The surface this binder covers, on a phosphoribosyltransferase domain-containing protein from Candidatus Cloacimonadota, is made of a short strand, one face of a helix and the loops nearby. It mixes aliphatic and aromatic side chains with several charged ones.

Target sequence: MSEVKKIRYSYDQIHELVKTMAQKITKTGNKIDFIVSIATGGWIPARILRTFLPHSADPPLPLFSIGIVNYDSRDKLLSETLSVQELPANLDIKGKNILLVDEVADSGGTFVKAVEYILSKEPKTLHTAVLHLKDQSVFKPDFVGEFAGNNWIVYPWDAK

The starting design is a 67-residue minibinder that meets this surface with a four-stranded sheet.

Starting sequence: MTRDEAIAIALRAARAAGRTNIDPDAVSVGVLDGDDVTNVYVRDNDDGTLTQYSVYADRVEAQELRR

Modelled complex:
Amino acid sequence: MSEVKKIRYSYDQIHELVKTMAQKITKTGNKIDFIVSIATGGWIPARILRTFLPHSADPPLPLFSIGIVNYDSRDKLLSETLSVQELPANLDIKGKNILLVDEVADSGGTFVKAVEYILSKEPKTLHTAVLHLKDQSVFKPDFVGEFAGNNWIVYPWDAK
Amino acid sequence: MTRDEAIAIALRAARAAGRTNIDPDAVSVGVLDGDDVTNVYVRDNDDGTLTQYSVYADRVEAQELRR
């Protein structure tokens, strides 16, 4: 593909894409104890995933968020020492099965930082899911909704 | 491919890259572009390097996540 195309999605299309992705996840038989979304693009995909992933009726599958930043208030660019809006301090994910979710893996750098953070908490398993994977991503998710090539994806929550 | 087989492949690749004090931090099983993939996260305990090994039926790919 030599040209960049914009591909627009409706909320209904995203809902169906996430439903299909949840089916892929379920077919592997992987146990999931927590969903962690990467803010802010991962919020809606993760919330929809929670609806479709198997879980007990009570309690529902927990969903938490983390955030990745590259700058602190004192410097233009952080070293890699401060980067994450963190999980709650009293949440213990050690030995648990984590599903980490974002909407797109463009360079893959956000996933790299998020995976490093989650693994530092010593989960039992860490699965990763993304709606769209770009060609340039250095990170390989476990589950991909659709491959995006180098196209520009316009999500409904970004549409004007 | 079993999870144990994928882990063995990833650890072998890490040793071939000169890493000796290593552990698999986590393993996951997914499907990427119709291919089954097993991702193995290997930590080098000497320097803290974390590498993702993506193990397919016919190949393994590596990406250092942290330096």

All structures and binding effects described here are computed predictions, and none has been measured.

The first variant, Tyr41His/Arg43Ile, is predicted to weaken binding greatly. In the starting design, Tyr41 on the binder's second strand lies against target Val115, Leu119 and Phe139, while Arg43 has no lasting contact. The variant has no reliably modelled binding position. Histidine is smaller and more polar than tyrosine and may cover that hydrophobic patch poorly, though a contribution from Arg43Ile cannot be excluded.

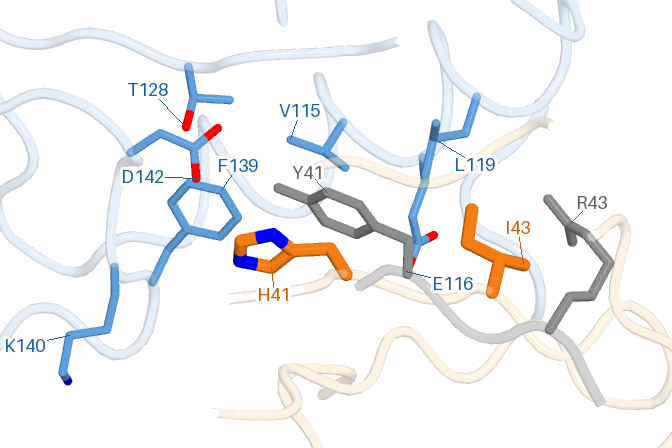
Tyr41His/Arg43Ile near target Val115, Leu119 and Phe139, with old side chains in gray, new ones in orange and target residues in blue. Only one of the repeated predictions is pictured each time, with dashes for its possible hydrogen bonds; a bond that most other predictions lack is treated as absent in the text.

With Asn39Trp/Gln52Trp/Tyr56Asp, predicted binding is greatly reduced. Binder Asn39 and Gln52, on the second and third strands, both hydrogen-bond to the backbone of target Lys140. Asn39 also bonds to target Asp142, Gln52 rests on target Phe139, and Tyr56 only grazes Lys140. The variant cannot be placed with confidence, plausibly because bulky indole rings cannot reproduce these close polar contacts.

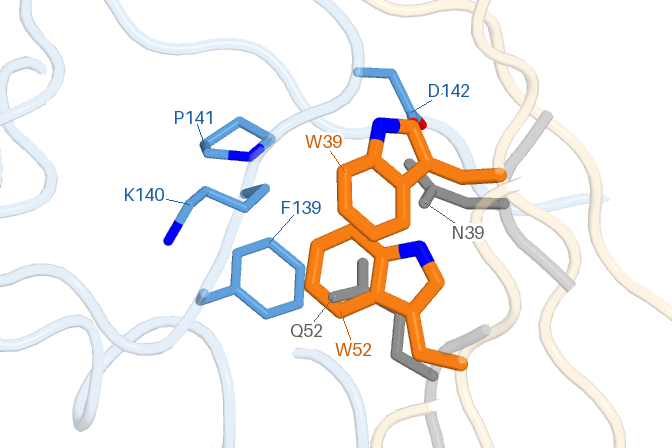
Asn39Trp and Gln52Trp beside target Phe139, Lys140, Pro141 and Asp142.

Asn39Ile/Leu65Ile, again made from the starting design, is predicted to weaken binding sharply. Isoleucine at 39 has no amide to offer target Lys140 and Asp142, while the fourth-strand edit reshapes a side chain that touches target Val112. No dependable complex emerges. Losing the amide is the larger chemical change and so the likelier cause.

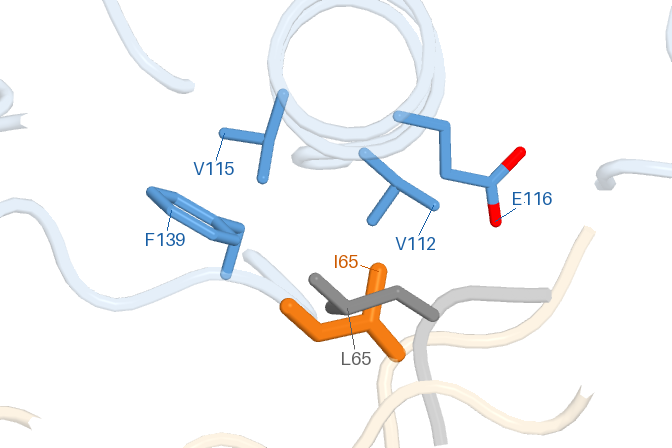
Leu65Ile with target Val112, Val115, Glu116 and Phe139.

Ser28Phe/Leu32Ser/Gln52Asp brings a large reduction in predicted binding. On the binder's first strand, Ser28 sits against target His127 and hydrogen-bonds to Asp142, and Leu32 covers target Lys140, Val144 and Phe147. The edits remove that hydroxyl, shrink the hydrophobic cover and replace the donor at 52 with a carboxylate. Any of these could explain why the variant finds no clear place on the target.

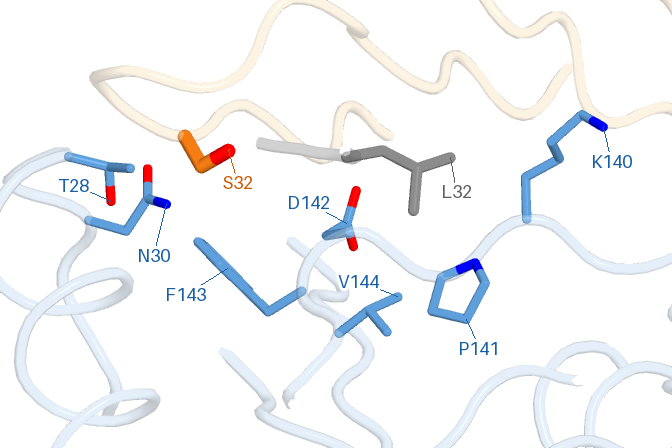
Leu32Ser, laid onto the earlier design's pose, near target Lys140, Asp142 and Val144.

Arg3Lys/Ser54Ala leaves predicted binding essentially unchanged. Arg3, in the binder's helix, has no regular partner, and lysine there only brushes target Thr125. Position 54 on the third strand is in marginal contact with target Lys140 as either serine or alanine, so its hydroxyl seems to add little. Neither edit is kept.

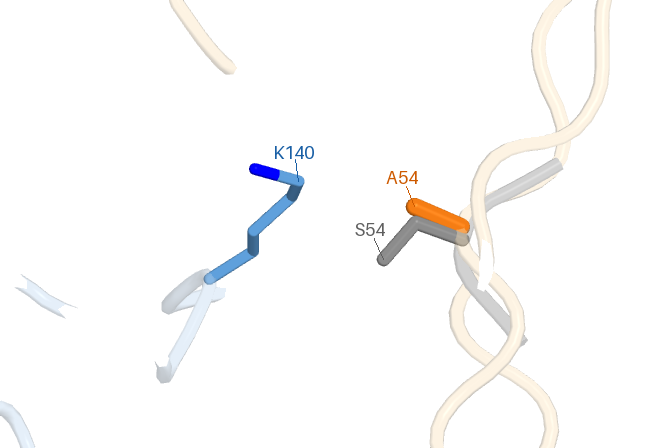
Ser54Ala next to target Lys140.

For Ser28Lys/Val31His, predicted binding is reduced. Ser28 reaches target Asp142 with a hydrogen bond, and binder Val31 pairs with the same residue backbone to backbone. A lysine might seem a good partner for aspartate, but its length may not suit this spot, and histidine favors a strand less than valine does. The variant's placement is too uncertain to check either idea.

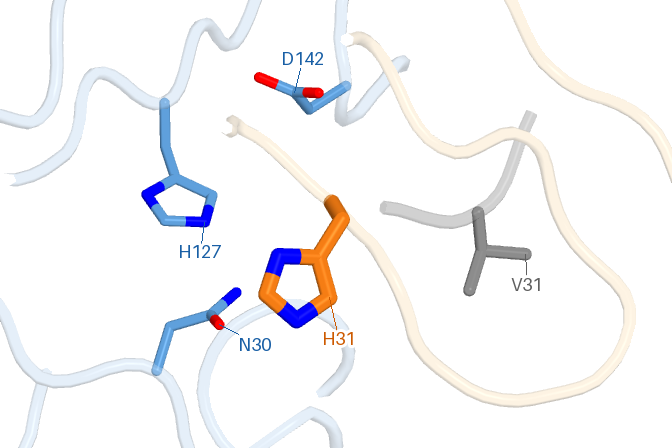
Val31His, laid onto the earlier design's pose, with target Asn30, His127 and Asp142.

Pro24Glu/Asp25Leu is predicted to strengthen binding. Both positions lie at the start of the first strand. Position 24 has no steady contact before or after, and position 25 stays at the fringe of target Leu119 and Pro123, so the contacts do not explain the gain. Leucine may suit those nonpolar neighbors better than a carboxylate, or removing proline may regularize the strand. This variant becomes the best design so far, and both edits carry forward.

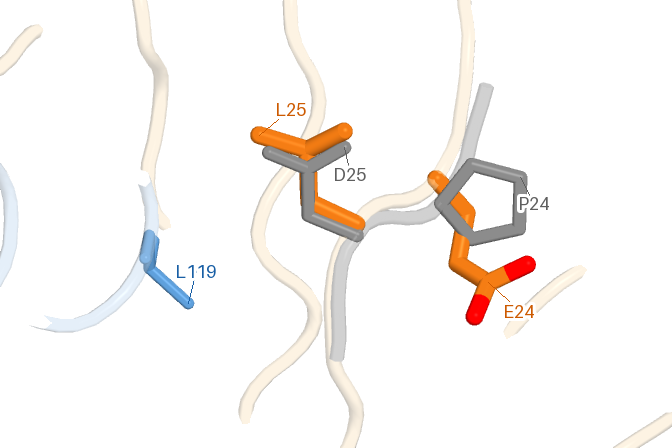
Pro24Glu/Asp25Leu near target Leu119.

Adding Asp33Val/Leu50Tyr to that design reduces predicted binding. The edited positions keep their partners: loop residue 33 lies on target Phe147, and third-strand residue 50 on target Glu116 and Leu119. Elsewhere, binder Leu32 loses target Val144 and Tyr41 loses Phe139, while binder Ala26 and Leu65 pick up Thr125 and Phe139, respectively. The larger ring at 50 may shift how the sheet sits, although the edits are not tested apart.

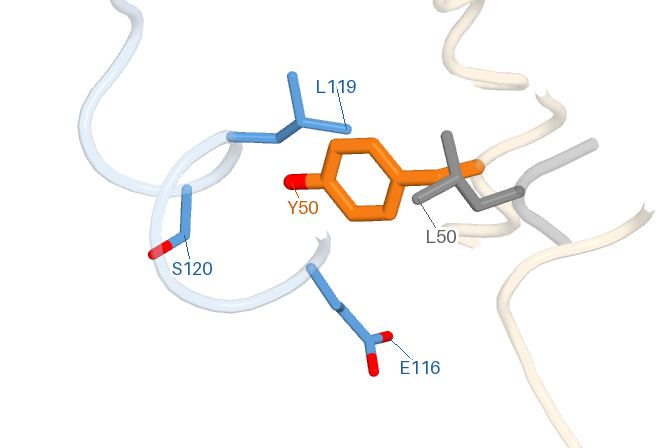
Leu50Tyr beside target Glu116, Leu119 and Ser120.

Asn39Leu/Arg67Glu is predicted to weaken binding greatly. Leucine is close to asparagine in size but cannot make its hydrogen bonds to target Lys140 and Asp142, which suggests that shape alone is insufficient at 39. The terminal Arg67 lightly touches target Glu116, so a glutamate there could also add repulsion. The modelled complex is unreliable.

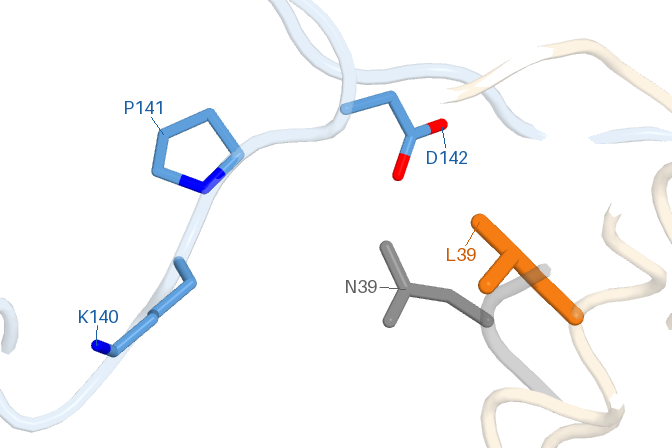
Asn39Leu with target Lys140, Pro141 and Asp142.

With Leu25Arg/Gly30Arg, predicted binding is reduced. Both arginines make contacts: Arg25 lies along target Leu119, and Arg30 presses on target Asp142 and hydrogen-bonds to the backbone of Pro141. Binder Ala26 and Leu65 gain contacts as well. However, Val31 loses its backbone bond to Asp142, and Leu32 leaves target Lys140 and Val144. A side chain in place of Gly30 may prop this part of the first strand away from the target.

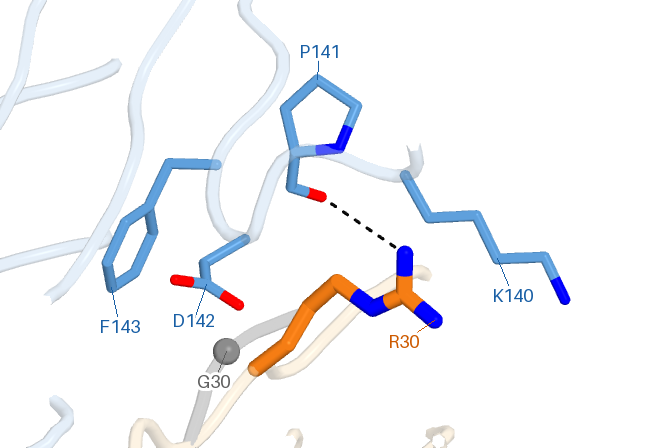
Gly30Arg against target Pro141, Asp142 and Phe143.

Gly30Ser/Leu50Val is also predicted to weaken binding. Serine meets target Asp142 and Phe143 more fully than glycine does, and binder Ala26 gains target Thr125, yet the Val31 backbone bond disappears again and Leu32 loses target Lys140. The shorter valine at 50 scarcely reaches target Glu116 and Leu119, which may add to the cost. Seeing the same backbone bond vanish with both a small and a large side chain at 30 suggests that glycine is what allows the close approach.

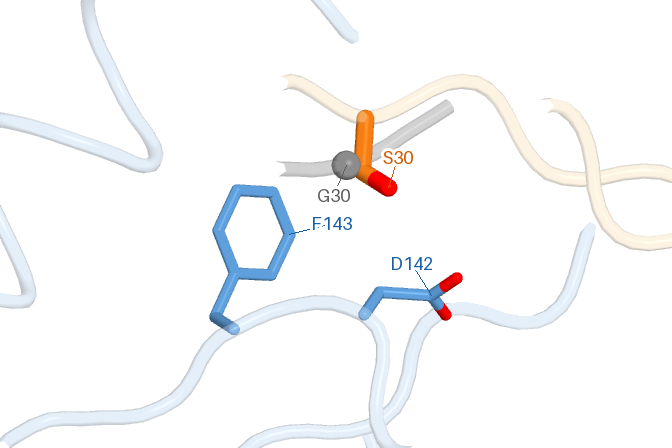
Gly30Ser beside target Asp142 and Phe143.

Val31Ala/Leu65Ile/Arg67Thr reduces predicted binding. Ala31 keeps the backbone bond to target Asp142, Ile65 still rests on target Val112, and only the faint contact between residue 67 and target Glu116 is lost. The contacts offer little explanation, though alanine's weaker preference for strands could play a part.

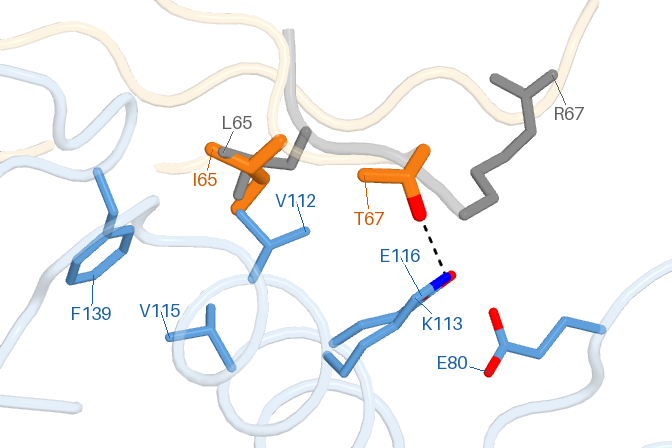
Leu65Ile and Arg67Thr near target Val112, Glu116 and Phe139.

In the Arg3Tyr/Val31Trp/Asn39Asp variant, predicted binding is greatly reduced. Arg3 has no stable contact to lose, but Val31 and Asn39 both bond to target Asp142. Aspartate at 39 keeps the shape of asparagine while exchanging its donor group for a negative charge beside that acidic residue. This mismatch, the bulk of Trp31, or both may be why no convincing binding position is found.

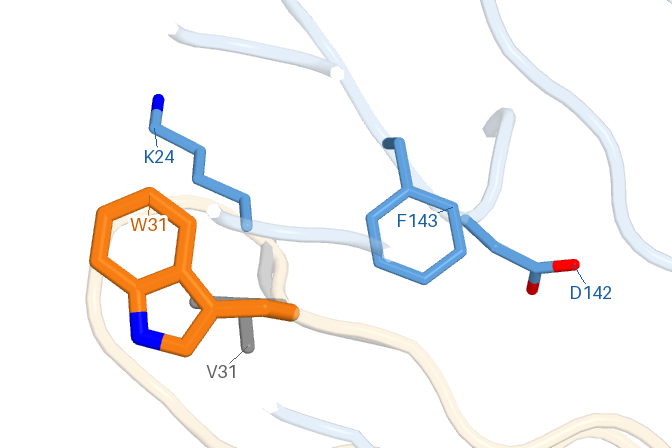
Val31Trp with target Lys24, Asp142 and Phe143.

Leu25Met/Gln52Trp is predicted to weaken binding by a large margin. Methionine keeps the same slight contact with target Leu119 and Pro123. Trp52 still lies on target Phe139 and Lys140 but lacks glutamine's hydrogen bond to the Lys140 backbone. Binder Glu61 loses its salt bridge to Lys140, Tyr41 loses Phe139 and Leu32 loses Val144, although Leu65 gains Phe139. The pattern points to tryptophan crowding the middle of the interface.

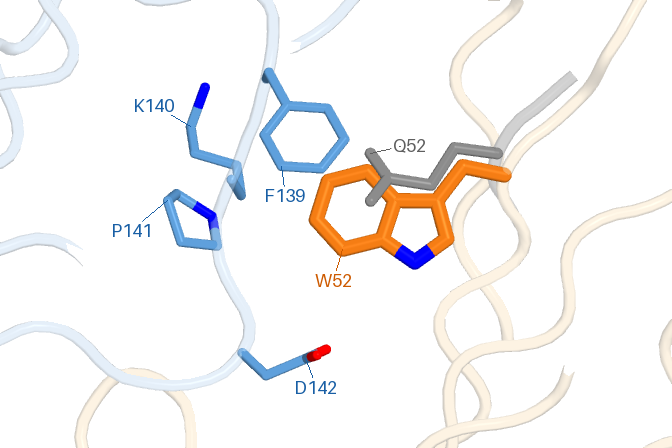
Gln52Trp against target Phe139 and Lys140.

With Val27Gln/Gln63Thr/Arg66Ser, predicted binding is improved. Val27 only skims target Thr125 and Leu126, whereas Gln27 pairs with Leu126 backbone to backbone, tying the binder's first strand to the target's strand. On the fourth strand, Ser66 hydrogen-bonds to target Glu116, which Arg66 only brushes in the preceding best design, and Leu65 gains target Phe139. In exchange, Thr63 draws back from target Val138, Val29 loses its bond to target His127 and Leu32 leaves Lys140. The new hydrogen bonds may outweigh these losses, but no single edit can be credited. All three enter the best design so far.

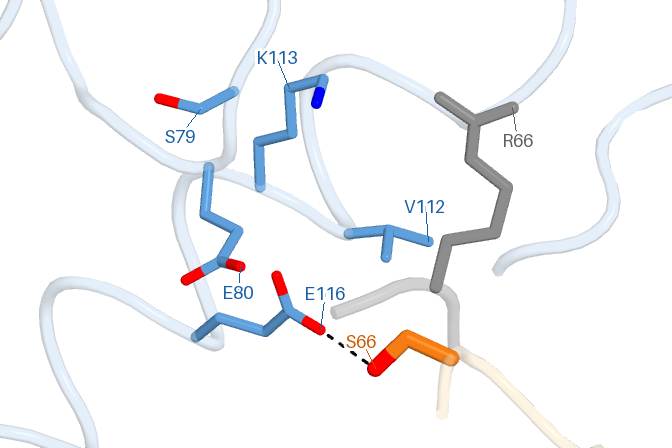
Arg66Ser near target Val112, Lys113 and Glu116.

Leu25Phe/Glu61Lys, built on that design, greatly reduces predicted binding. Phenylalanine lies on target Leu119 just as leucine now does. On the fourth strand, Lys61 gives up the salt bridge to target Lys140 and finds no other partner, and the backbone bond between binder Gln27 and target Leu126 is also lost. Charge reversal near Lys140 is a plausible cause, but the ring at 25 may also disturb the nearby strand pairing.

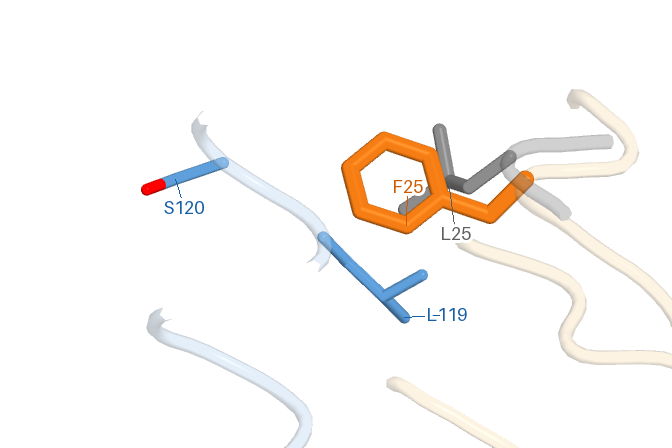
Leu25Phe beside target Leu119 and Ser120.

Gln27His/Val29Ile is predicted to strengthen binding. His27 retains the backbone pairing with target Leu126 and also settles against Thr125, while Ile29 keeps the backbone hydrogen bond to target Asn30. Binder Ser28 loses a bond to the Leu126 backbone. The added contact at 27 may help, as may a slightly larger residue at 29 that remains branched and suited to a strand. Both edits are kept in the best design so far.

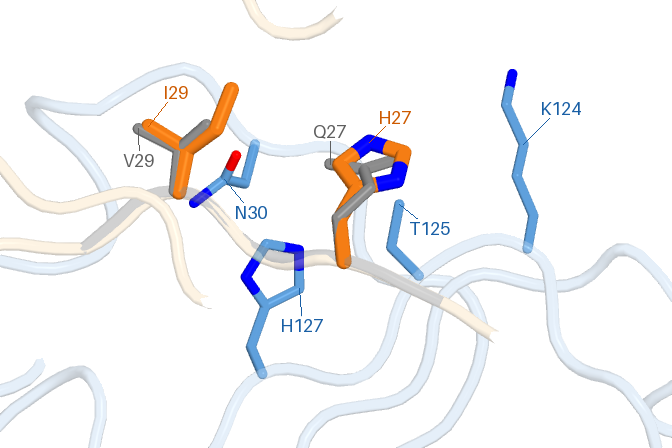
Gln27His/Val29Ile with target Asn30, Thr125 and His127.

For Asn39Trp/Tyr41Leu, predicted binding is greatly reduced. The edits take away the amide that bonds to target Asp142 and the aromatic ring that spans target Val115, Leu119 and Phe139. The variant has no trustworthy modelled position. Because every other variant that replaces Asn39 fares similarly, this result says little about leucine at 41 on its own.

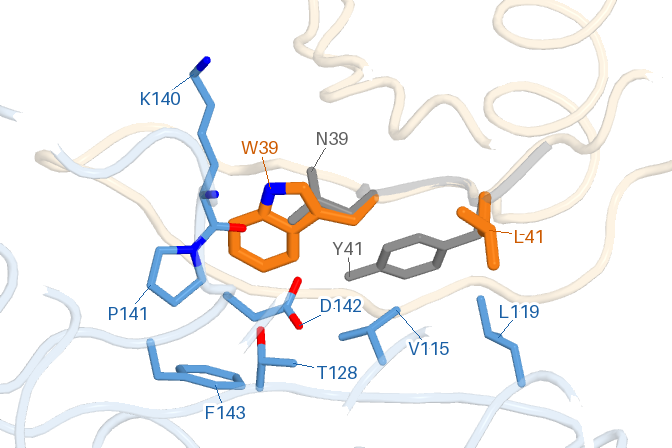
Asn39Trp/Tyr41Leu, laid onto the earlier design's pose, near target Val115, Leu119, Lys140 and Asp142.

The best design overall is the Gln27His/Val29Ile variant, which differs from the start by Pro24Glu/Asp25Leu/Val27His/Val29Ile/Gln63Thr/Arg66Ser. Its predicted binding is greatly improved over the starting design, and its interface is modelled with confidence.

Final sequence: MTRDEAIAIALRAARAAGRTNIDELAHSIGVLDGDDVTNVYVRDNDDGTLTQYSVYADRVEATELSR

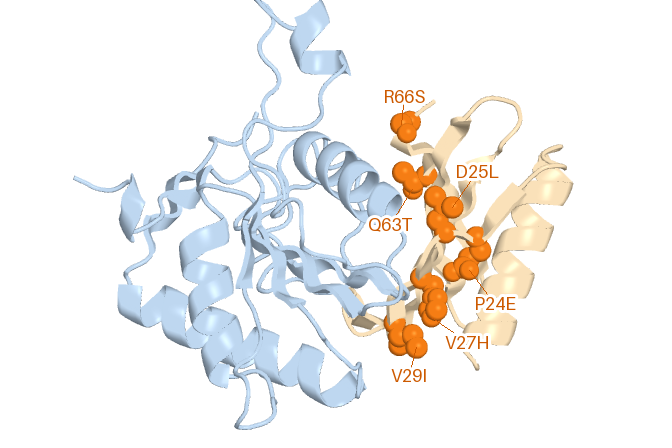
The whole final complex, with the target in pale blue, the binder in pale orange and the side chains that differ from the start as orange spheres.

The predictions favor a binder whose first strand lies close enough to bond through its backbone, with positions 27, 29 and 31 meeting target Leu126, Asn30 and Asp142, respectively. Histidine at 27, serine at 28, branched residues at 29 and 31 and glycine at 30 suit that arrangement. In the middle of the sheet, they favor amides: Asn39 for target Asp142 and Gln52 for the backbone of target Lys140. Asn39 has the most consistent support, since every variant replacing it loses a reliable binding position, though always in company with other edits.

Around this polar center, the favored side chains are nonpolar or aromatic. Binder Tyr41 covers target Val115, Leu119 and Phe139, binder Leu25 and Leu50 meet Leu119, Leu32 lies on target Val144 and Phe147, and Leu65 on target Val112 and Phe139. A serine at 66 supplies a hydrogen bond to target Glu116, and an acidic residue at 61 appears worth keeping near target Lys140.

The predictions argue against tryptophan at 39 or 52, a hydrophobic or acidic residue at 39, a side chain at 30 and a positive charge at 61. They also caution against judging an edit by its own contacts, since several variants gain contact locally, lose backbone pairing or hydrophobic cover elsewhere, and are predicted to bind more weakly.